Designing a nanobody against phosphocarrier protein HPr

Target, phosphocarrier protein HPr: MGVGSVERAITVAATAGLHARPAAEFVRLASAHPGAVEVRAEGRPPVDGASILGLMTLDVDRGETIVVAVDGPEAEALLDRLEAILDPG

Starting nanobody, numbered sequentially rather than by an antibody scheme: QVQLVESGGGLVQAGDSLRLSCAASGLISSIQAMGWFRQAPGREREFVASIFSSGRTRYGTDSVKGRFAISRDNAKNTMYLQMNSLKPEDTAVYYCAASRRIVGFYRADYWGQGTQVTVSS

A model of the two together, with the target as the first chain:
Amino acid sequence: MGVGSVERAITVAATAGLHARPAAEFVRLASAHPGAVEVRAEGRPPVDGASILGLMTLDVDRGETIVVAVDGPEAEALLDRLEAILDPG
Amino acid sequence: QVQLVESGGGLVQAGDSLRLSCAASGLISSIQAMGWFRQAPGREREFVASIFSSGRTRYGTDSVKGRFAISRDNAKNTMYLQMNSLKPEDTAVYYCAASRRIVGFYRADYWGQGTQVTVSS
Repeated sequence: MGVGSVERAITVAATAGLHARPAAEFVRLASAHPGAVEVRAEGRPPVDGASILGLMTLDVDRGETIVVAVDGPEAEALLDRLEAILDPG
Repeated sequence: QVQLVESGGGLVQAGDSLRLSCAASGLISSIQAMGWFRQAPGREREFVASIFSSGRTRYGTDSVKGRFAISRDNAKNTMYLQMNSLKPEDTAVYYCAASRRIVGFYRADYWGQGTQVTVSS
């Protein structure tokens, strides 16, 4: 098994931030992933991206930059999908 | 400094169950993930299961998922691995591990000394 992990700093552009529907969709994708998903915000401990309670603890609003880290198979593809939730463009 | 001590290993027959324990002590407040790895002779160490501080669990392969269950007793600072329907290929030294990070658990910060599990056919 590869130990490859990827991470990306993402400025949250979704209107609702990482709350409500964006948070639920993020958790759904992260929960289905065979690897780990970790979300970090400046000055706070990392949280499990597959935990709705964890994401609520971060309380990430529109305009904030977070780091999303993913490991396991197809981690880069998952990270692209997670970024699309945070920055729907 | 975190210390991890495994117990519960032994010699069993295929189809049997075993429960491994891992007692943690020291600066355990910084731990975000704990779990189990195993290593058979001549093979690389293999991820078995982990449990995050959130309570979420993860398993290494489909053959382990459904047969093994990881859990944690926070009052005793002890993590468990319930292993059911054991097979000869589960024979290995099982290591308890702990990490300050959720991602990259394969490079855990702290390791126990290991406990031997042997499954005869």

All structures and binding outcomes here are computed predictions, not laboratory measurements.

1. Gly104, in the nanobody's CDR3, makes a backbone hydrogen bond to HPr Asp71. What happens when G104D gives it an acidic side chain? Result: Computed binding goes up sharply, and this mutant becomes the parent, the design on which further substitutions are made and judged. Asp104 keeps the backbone bond, rests against HPr Ser5 and hydrogen-bonds to both the side chain and backbone of that serine. These gains apparently outweigh the cost of sitting near the negative charge of Asp71.

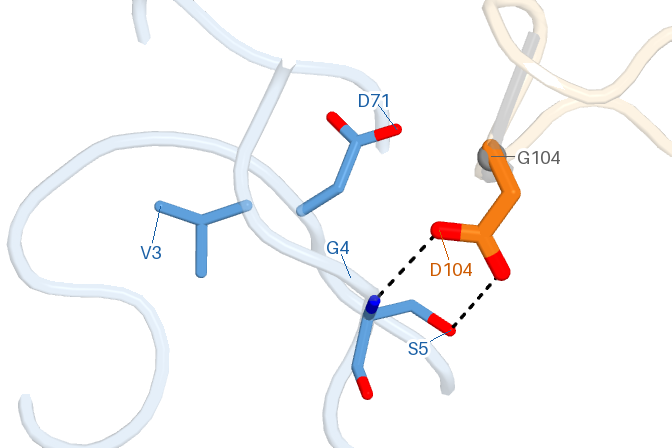
G104D beside HPr Ser5 and Asp71, with the old side chain in gray, the new one in orange and target residues in blue. Dashes in these pictures mark polar contacts in a single prediction; the text counts only contacts that most of the models share.

2. The nanobody's Asp104 now bonds to both Ser5 and Asp71 of HPr. How does a rigid proline, D104P, fare in its place? Result: The mutant underperforms the parent in silico by a wide margin. Pro104 only grazes Ser5, and nanobody Val103 loses contact with HPr Ser5 and Val70, although nanobody Arg101 now touches HPr Arg40. Proline has neither a backbone NH nor a polar side chain, which probably explains the missing hydrogen bonds.

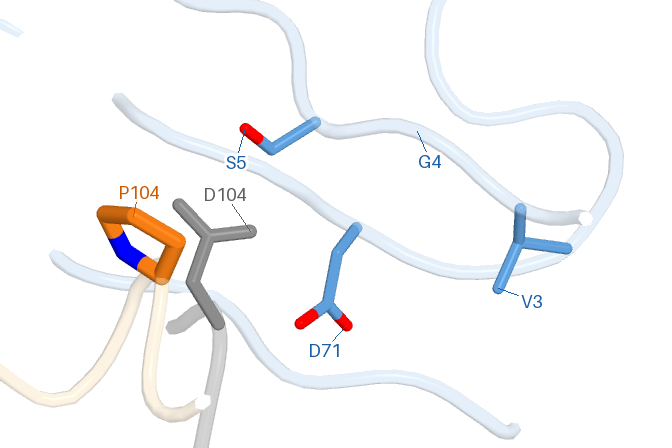
D104P, shown with HPr Val3, Gly4, Ser5 and Asp71.

3. Phe105, next along CDR3, has no consistent contact with HPr. Does exchanging its ring for a flexible methionine, F105M, matter? Result: Predicted binding is essentially unchanged, and the parent keeps Phe105. Met105 finds no lasting partner either, which suggests that this side chain contributes little to the interface.

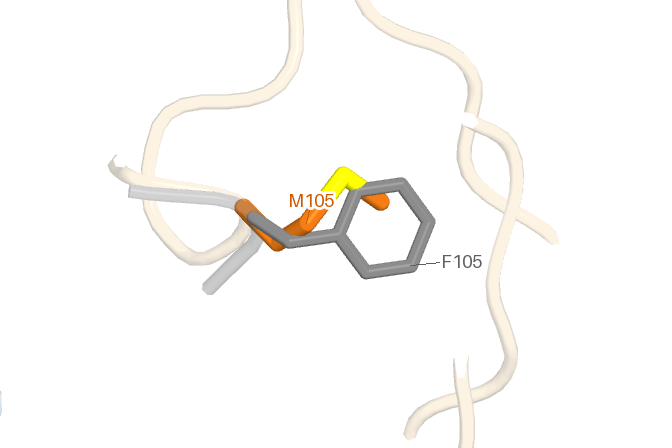
F105M, with no HPr residue near enough to be drawn.

4. Ile102 in CDR3 lies against HPr Glu38, Val47 and Asp48, and its backbone hydrogen-bonds to Glu38. What does I102R do by placing a positive charge near these two acids? Result: It is predicted to weaken binding severely. The mutant cannot be placed reliably on HPr, so there are no new contacts to read. Possibly the site needs compact nonpolar packing, which a long, charged arginine cannot supply even with acidic neighbors.

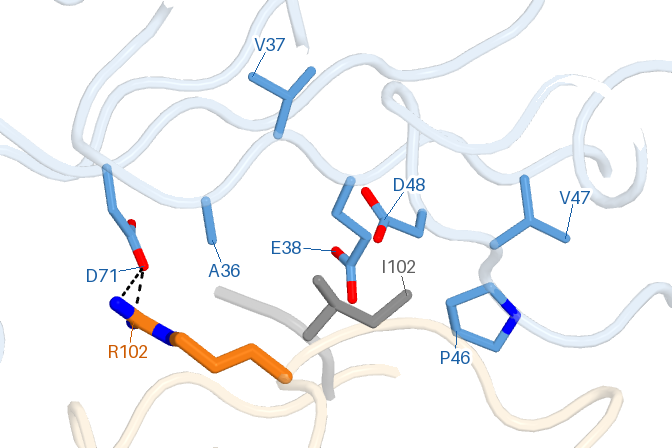
I102R among HPr residues including Glu38, Val47 and Asp48.

5. Ser54 in CDR2 touches HPr Asp48 and hydrogen-bonds to it. What follows from S54T, which keeps the hydroxyl and adds a methyl group? Result: Computed binding goes down. Thr54 retains both interactions with Asp48, and nanobody Tyr106 even gains contact with HPr Val3 and Gly4. The contacts do not explain the decline.

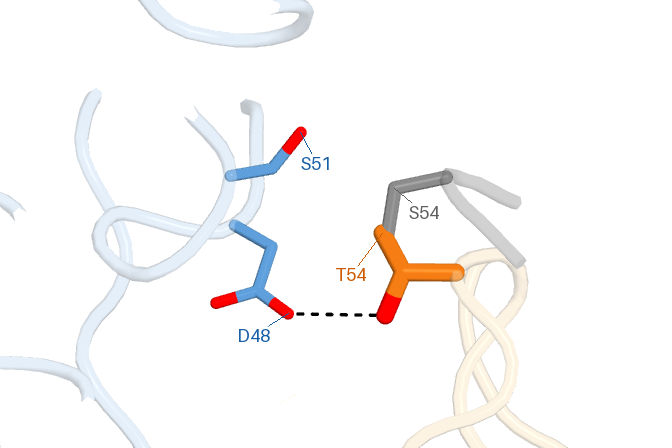
S54T next to HPr Asp48 and Ser51.

6. Nanobody Asp104 hydrogen-bonds to the side chain and backbone of HPr Ser5, but lies close to the like charge of HPr Asp71. How does D104H, polar but not acidic, compare? Result: Predicted binding is greatly reduced. His104 still bonds to Asp71 and the Ser5 side chain, but the bond to the Ser5 backbone is gone, as is the contact between nanobody Val103 and HPr Val70. Gripping Ser5 at two points seems to matter more than relieving the repulsion.

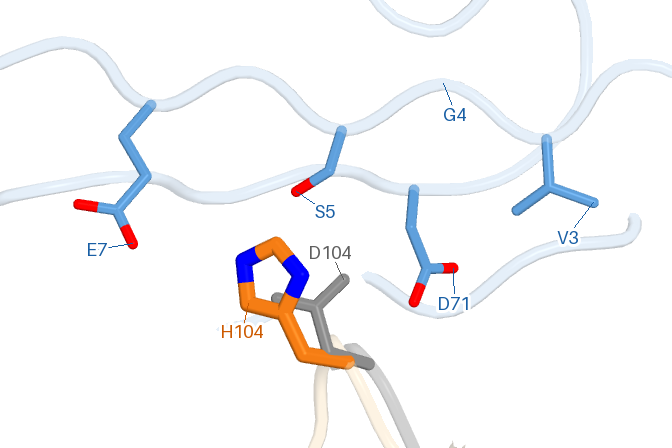
D104H with nearby HPr residues, including Ser5, Glu7 and Asp71.

7. D104W replaces the same CDR3 aspartate, the partner of HPr Ser5 and Asp71, with tryptophan. What does a broad aromatic surface do here? Result: The substitution is expected to hurt binding badly, and no dependable model of the complex emerges. Tryptophan cannot accept hydrogen bonds as a carboxylate does, and it may also be too bulky for the site.

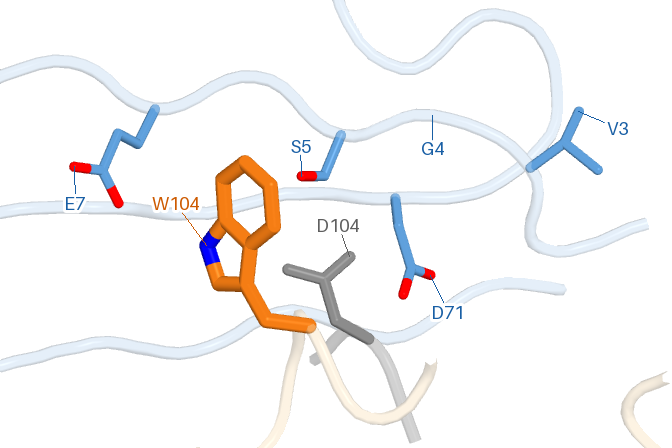
D104W in the vicinity of HPr Gly4, Ser5, Glu7 and Asp71.

8. Val103 in CDR3 nestles among HPr Ser5, Ala36, Glu38, Ala69, Val70 and Asp71. What is the effect of V103P, which brings in another nonpolar residue of similar size? Result: Computed binding drops steeply, and the nanobody's position on HPr becomes uncertain. Proline's ring has a different shape and restricts the backbone, so it probably cannot sit against the target's strands as valine does.

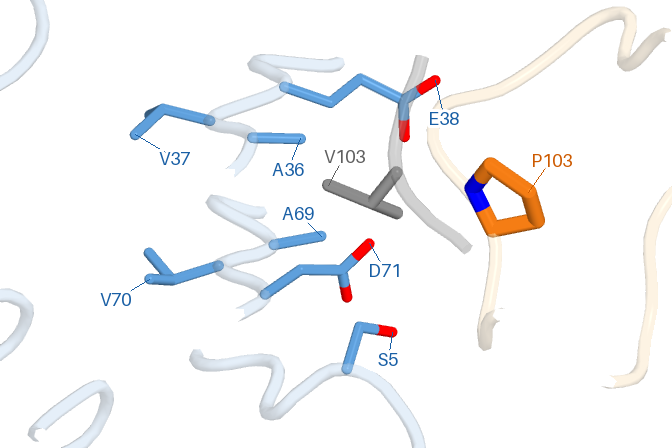
V103P surrounded by HPr Ser5, Ala36 to Glu38 and Ala69 to Asp71.

9. Nanobody Ser54 hydrogen-bonds to the acidic Asp48 of HPr. How does the design respond when S54R offers that acid an opposite charge? Result: The mutant underperforms the parent in silico. Arg54 forms no salt bridge with Asp48 and lies instead against the target's Gly54, while nanobody Tyr106 gains packing and a hydrogen bond at the backbone of HPr Gly4. Arginine may simply be too long to meet Asp48 from here.

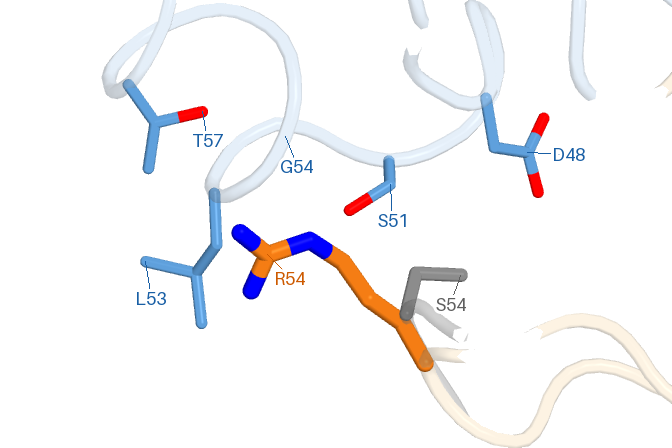
S54R in the nanobody, with HPr Asp48, Ser51, Leu53, Gly54 and Thr57.

10. The side chain of nanobody Ile102 contacts HPr Glu38, Val47 and Asp48. What if I102N makes it polar at roughly the same size? Result: Predicted binding is much reduced, with no trustworthy arrangement of the two proteins. Taken with the arginine mutant, this suggests that the site depends on isoleucine's nonpolar, branched shape.

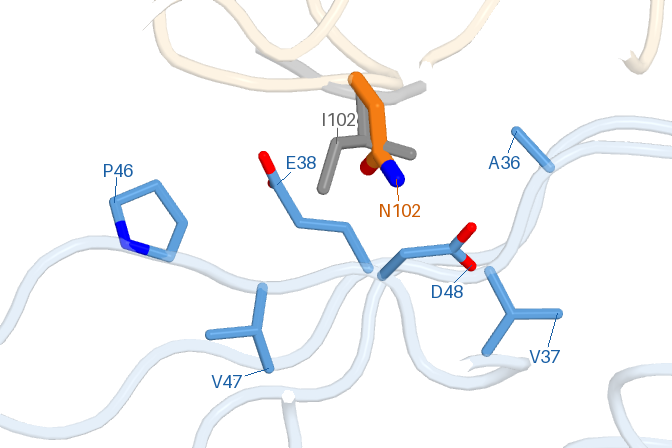
I102N facing HPr Ala36 to Glu38 and Pro46 to Asp48.

11. Arg56 in CDR2 forms a salt bridge with HPr Asp48 and leans on HPr Ala50. What comes of R56N, which puts a short, neutral amide there? Result: The substitution is predicted to strengthen binding, and the parent becomes G104D+R56N. Asn56 hydrogen-bonds to Asp48 and to the backbone of Ala50. Two well-placed bonds from a short side chain may be worth more than a salt bridge from a long, flexible one.

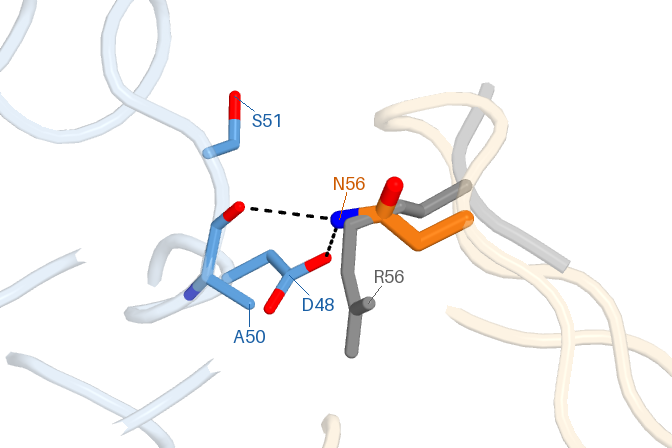
R56N alongside HPr Asp48, Ala50 and Ser51.

12. Ala33 in CDR1 makes no persistent contact with the target. Does A33T, which adds a hydroxyl and a branch, make a difference? Result: This mutant outperforms the parent in silico, so G104D+R56N+A33T is carried forward. Thr33 has no regular contact with HPr either, but nanobody Val103 gains a backbone hydrogen bond to HPr Glu38. The effect is probably indirect, perhaps through the way Thr33 supports CDR3.

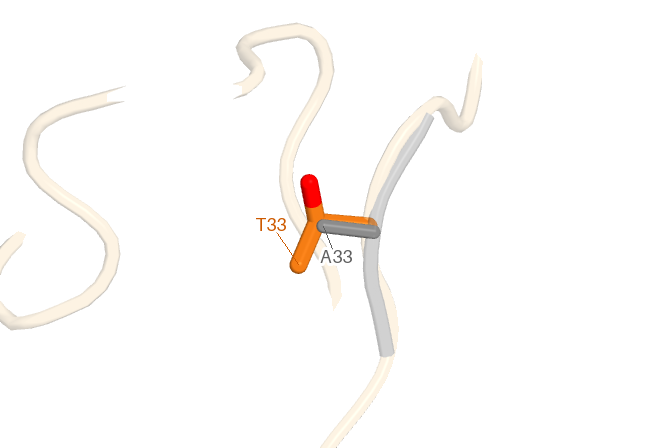
A33T, with no target residue within drawing range.

13. Nanobody Val103 now touches HPr Ser5, Ala36, Val37, Glu38, Ala69, Val70 and Asp71, and its backbone bonds to Glu38. How does V103L, one carbon larger, perform? Result: Computed binding falls far below the parent's, and the model settles on no reliable complex. Since proline fares similarly, the site appears closely matched to valine's size and its branching next to the backbone.

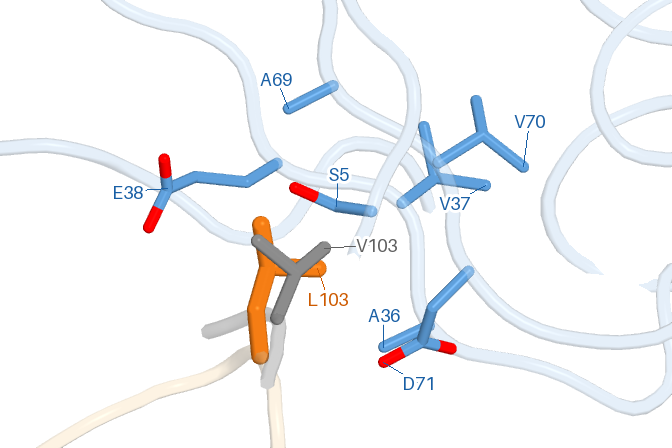
V103L amid HPr residues including Ala36, Glu38, Ala69 and Asp71.

14. Asp104 in CDR3 still pairs with HPr Ser5 and Asp71. What does D104L do by keeping a similar branched outline without the charge? Result: Predicted binding is strongly reduced, and the mutant's placement is too uncertain to show contacts. Leucine's side chain cannot hydrogen-bond, which supports the idea that aspartate's value lies in its polar grip on Ser5.

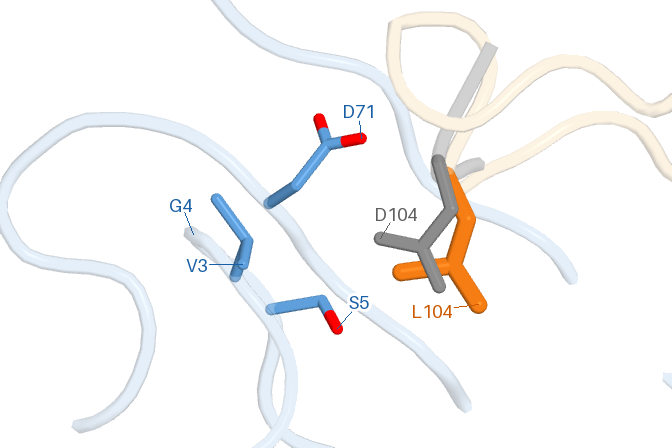
D104L near HPr Val3, Gly4, Ser5 and Asp71.

15. Nanobody Asn56 hydrogen-bonds to HPr Asp48 and the backbone of HPr Ala50. How does another small polar residue, introduced by N56T, compare? Result: The substitution is expected to hurt binding a great deal. Thr56 keeps the bond to Asp48 but loses the one to Ala50. Asparagine's amide can probably span both partners, whereas threonine's hydroxyl reaches just one.

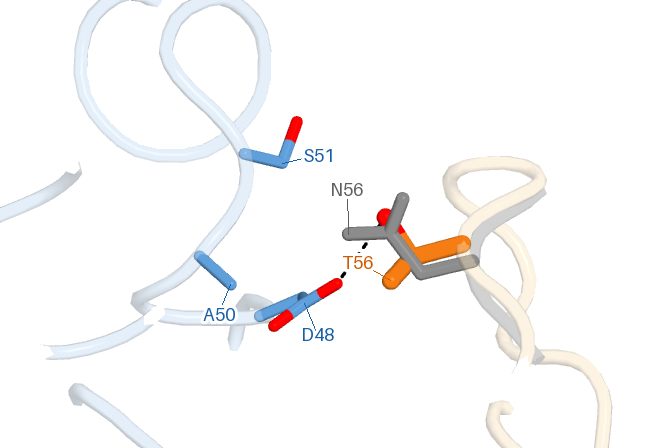
N56T, drawn with HPr Asp48, Ala50 and Ser51.

16. Ser54 in CDR2 both touches and hydrogen-bonds to HPr Asp48. What happens when S54N trades its hydroxyl for an amide? Result: Computed binding goes down sharply. Asn54 bonds to Asp48 but no longer sits snugly against it. Two other hydrogen bonds disappear, from nanobody Asn56 to HPr Ala50 and from nanobody Val103 to HPr Glu38, so the larger residue may shift the fit of both loops.

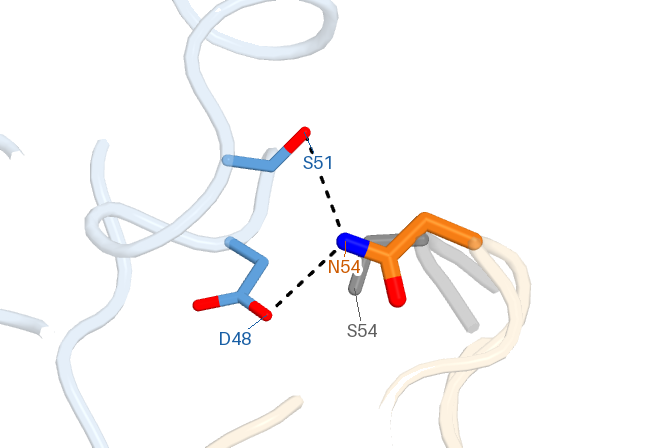
S54N beside HPr Asp48 and Ser51.

17. S54I gives the same CDR2 position a branched hydrocarbon in place of the hydroxyl that meets HPr Asp48. How does this mutant fare? Result: It underperforms heavily in silico. Ile54 leaves Asp48 and only brushes HPr Ser51, and nanobody Asn56 again loses its bond to the backbone of HPr Ala50. Every replacement tried here is larger than serine, so small size probably matters along with the hydrogen bond.

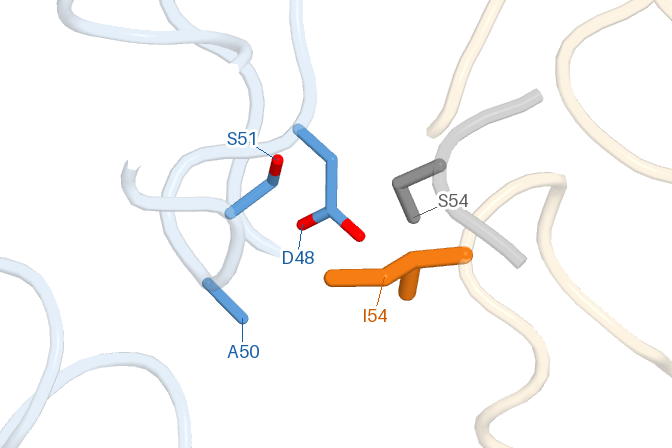
S54I with HPr Asp48, Ala50 and Ser51.

18. Arg101 in CDR3 forms salt bridges with HPr Glu7 and Glu38 and rests on the latter, but it also lies near the positive HPr Arg40. What does reversing its charge with R101E do? Result: The reversal is predicted to weaken binding greatly, and no credible bound arrangement is found. Glutamate would turn both salt bridges into repulsions, a cost that any attraction to Arg40 seems unable to repay.

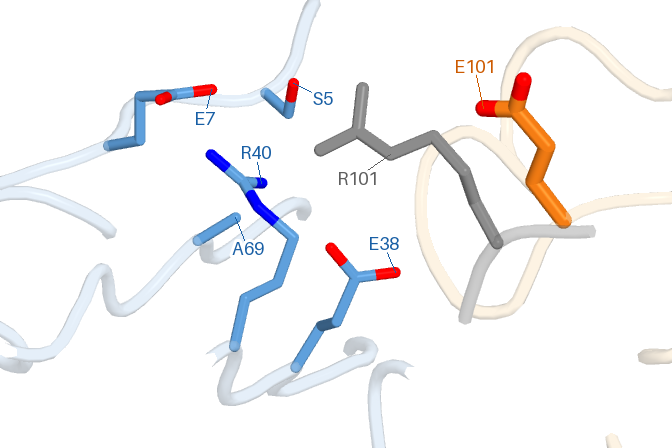
R101E among HPr residues including Glu7, Glu38 and Arg40.

19. Phe52 in CDR2 makes only glancing contact with HPr Ala36 and Asp48. What results when F52R replaces its ring with a positive side chain? Result: Predicted binding is reduced by a large margin. Arg52 contacts both residues and forms a salt bridge with Asp48, while nanobody Gln32 bonds to the backbone of HPr Pro46 and nanobody Arg58 forms a salt bridge with HPr Asp71. However, nanobody Asn56 loses both its hydrogen bonds, and nanobody Val103 loses its backbone bond to HPr Glu38. The new interactions seem to displace more valuable ones.

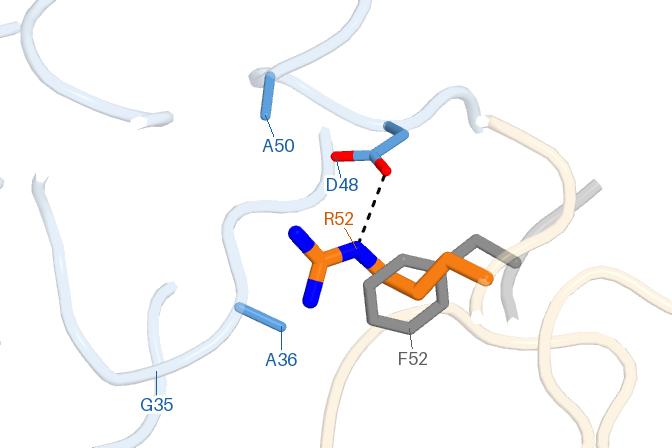
F52R near HPr Gly35, Ala36, Asp48 and Ala50.

The best design overall is A33T+R56N+G104D. Its predicted binding is far better than that of the starting nanobody, and its interface is modelled with confidence.

Final sequence: QVQLVESGGGLVQAGDSLRLSCAASGLISSIQTMGWFRQAPGREREFVASIFSSGNTRYGTDSVKGRFAISRDNAKNTMYLQMNSLKPEDTAVYYCAASRRIVDFYRADYWGQGTQVTVSS

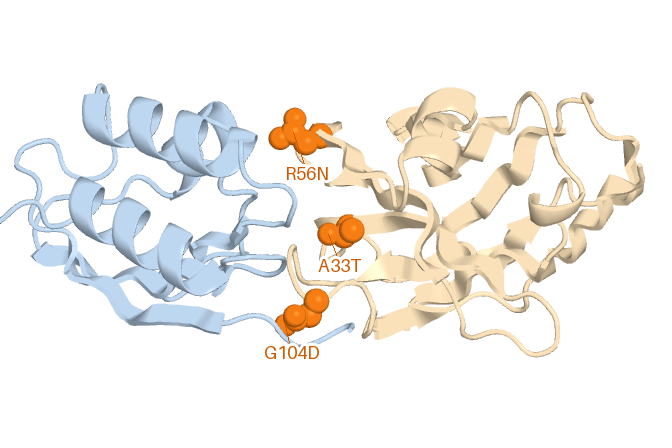
The whole final complex, with HPr in pale blue, the nanobody in pale orange and the side chains changed by A33T+R56N+G104D as orange spheres.

Against HPr, the predictions favor an interface carried mainly by nanobody positions 101 to 104 in CDR3. They call for a positive arginine at 101, facing HPr Glu7 and Glu38, and a nonpolar isoleucine at 102, against HPr Glu38, Val47 and Asp48. A compact valine suits 103, which like 102 bonds through its backbone to HPr Glu38. At 104 they favor aspartate, the only residue tried that is seen to engage both the side chain and backbone of HPr Ser5.

In CDR2, the predictions favor short polar residues around HPr Asp48: serine at 54, and at 56 an asparagine that also reaches the backbone of HPr Ala50. Threonine at 33 in CDR1 is expected to help, probably indirectly. Nanobody Arg58 touches HPr Gly35, and nanobody Tyr106 touches HPr Val3 and Gly4, but no substitution tests either. Nanobody position 105 tolerates methionine as well as phenylalanine.

The predictions argue against proline at nanobody positions 103 and 104, extra bulk at 54, 103 or 104, a polar side chain at 102, a negative charge at 101 and threonine at 56. They also discourage choosing arginine merely because a target acid is nearby. At nanobody positions 52, 54, 56 and 102, all close to HPr Asp48, the neutral residue of the final design outperforms arginine in silico.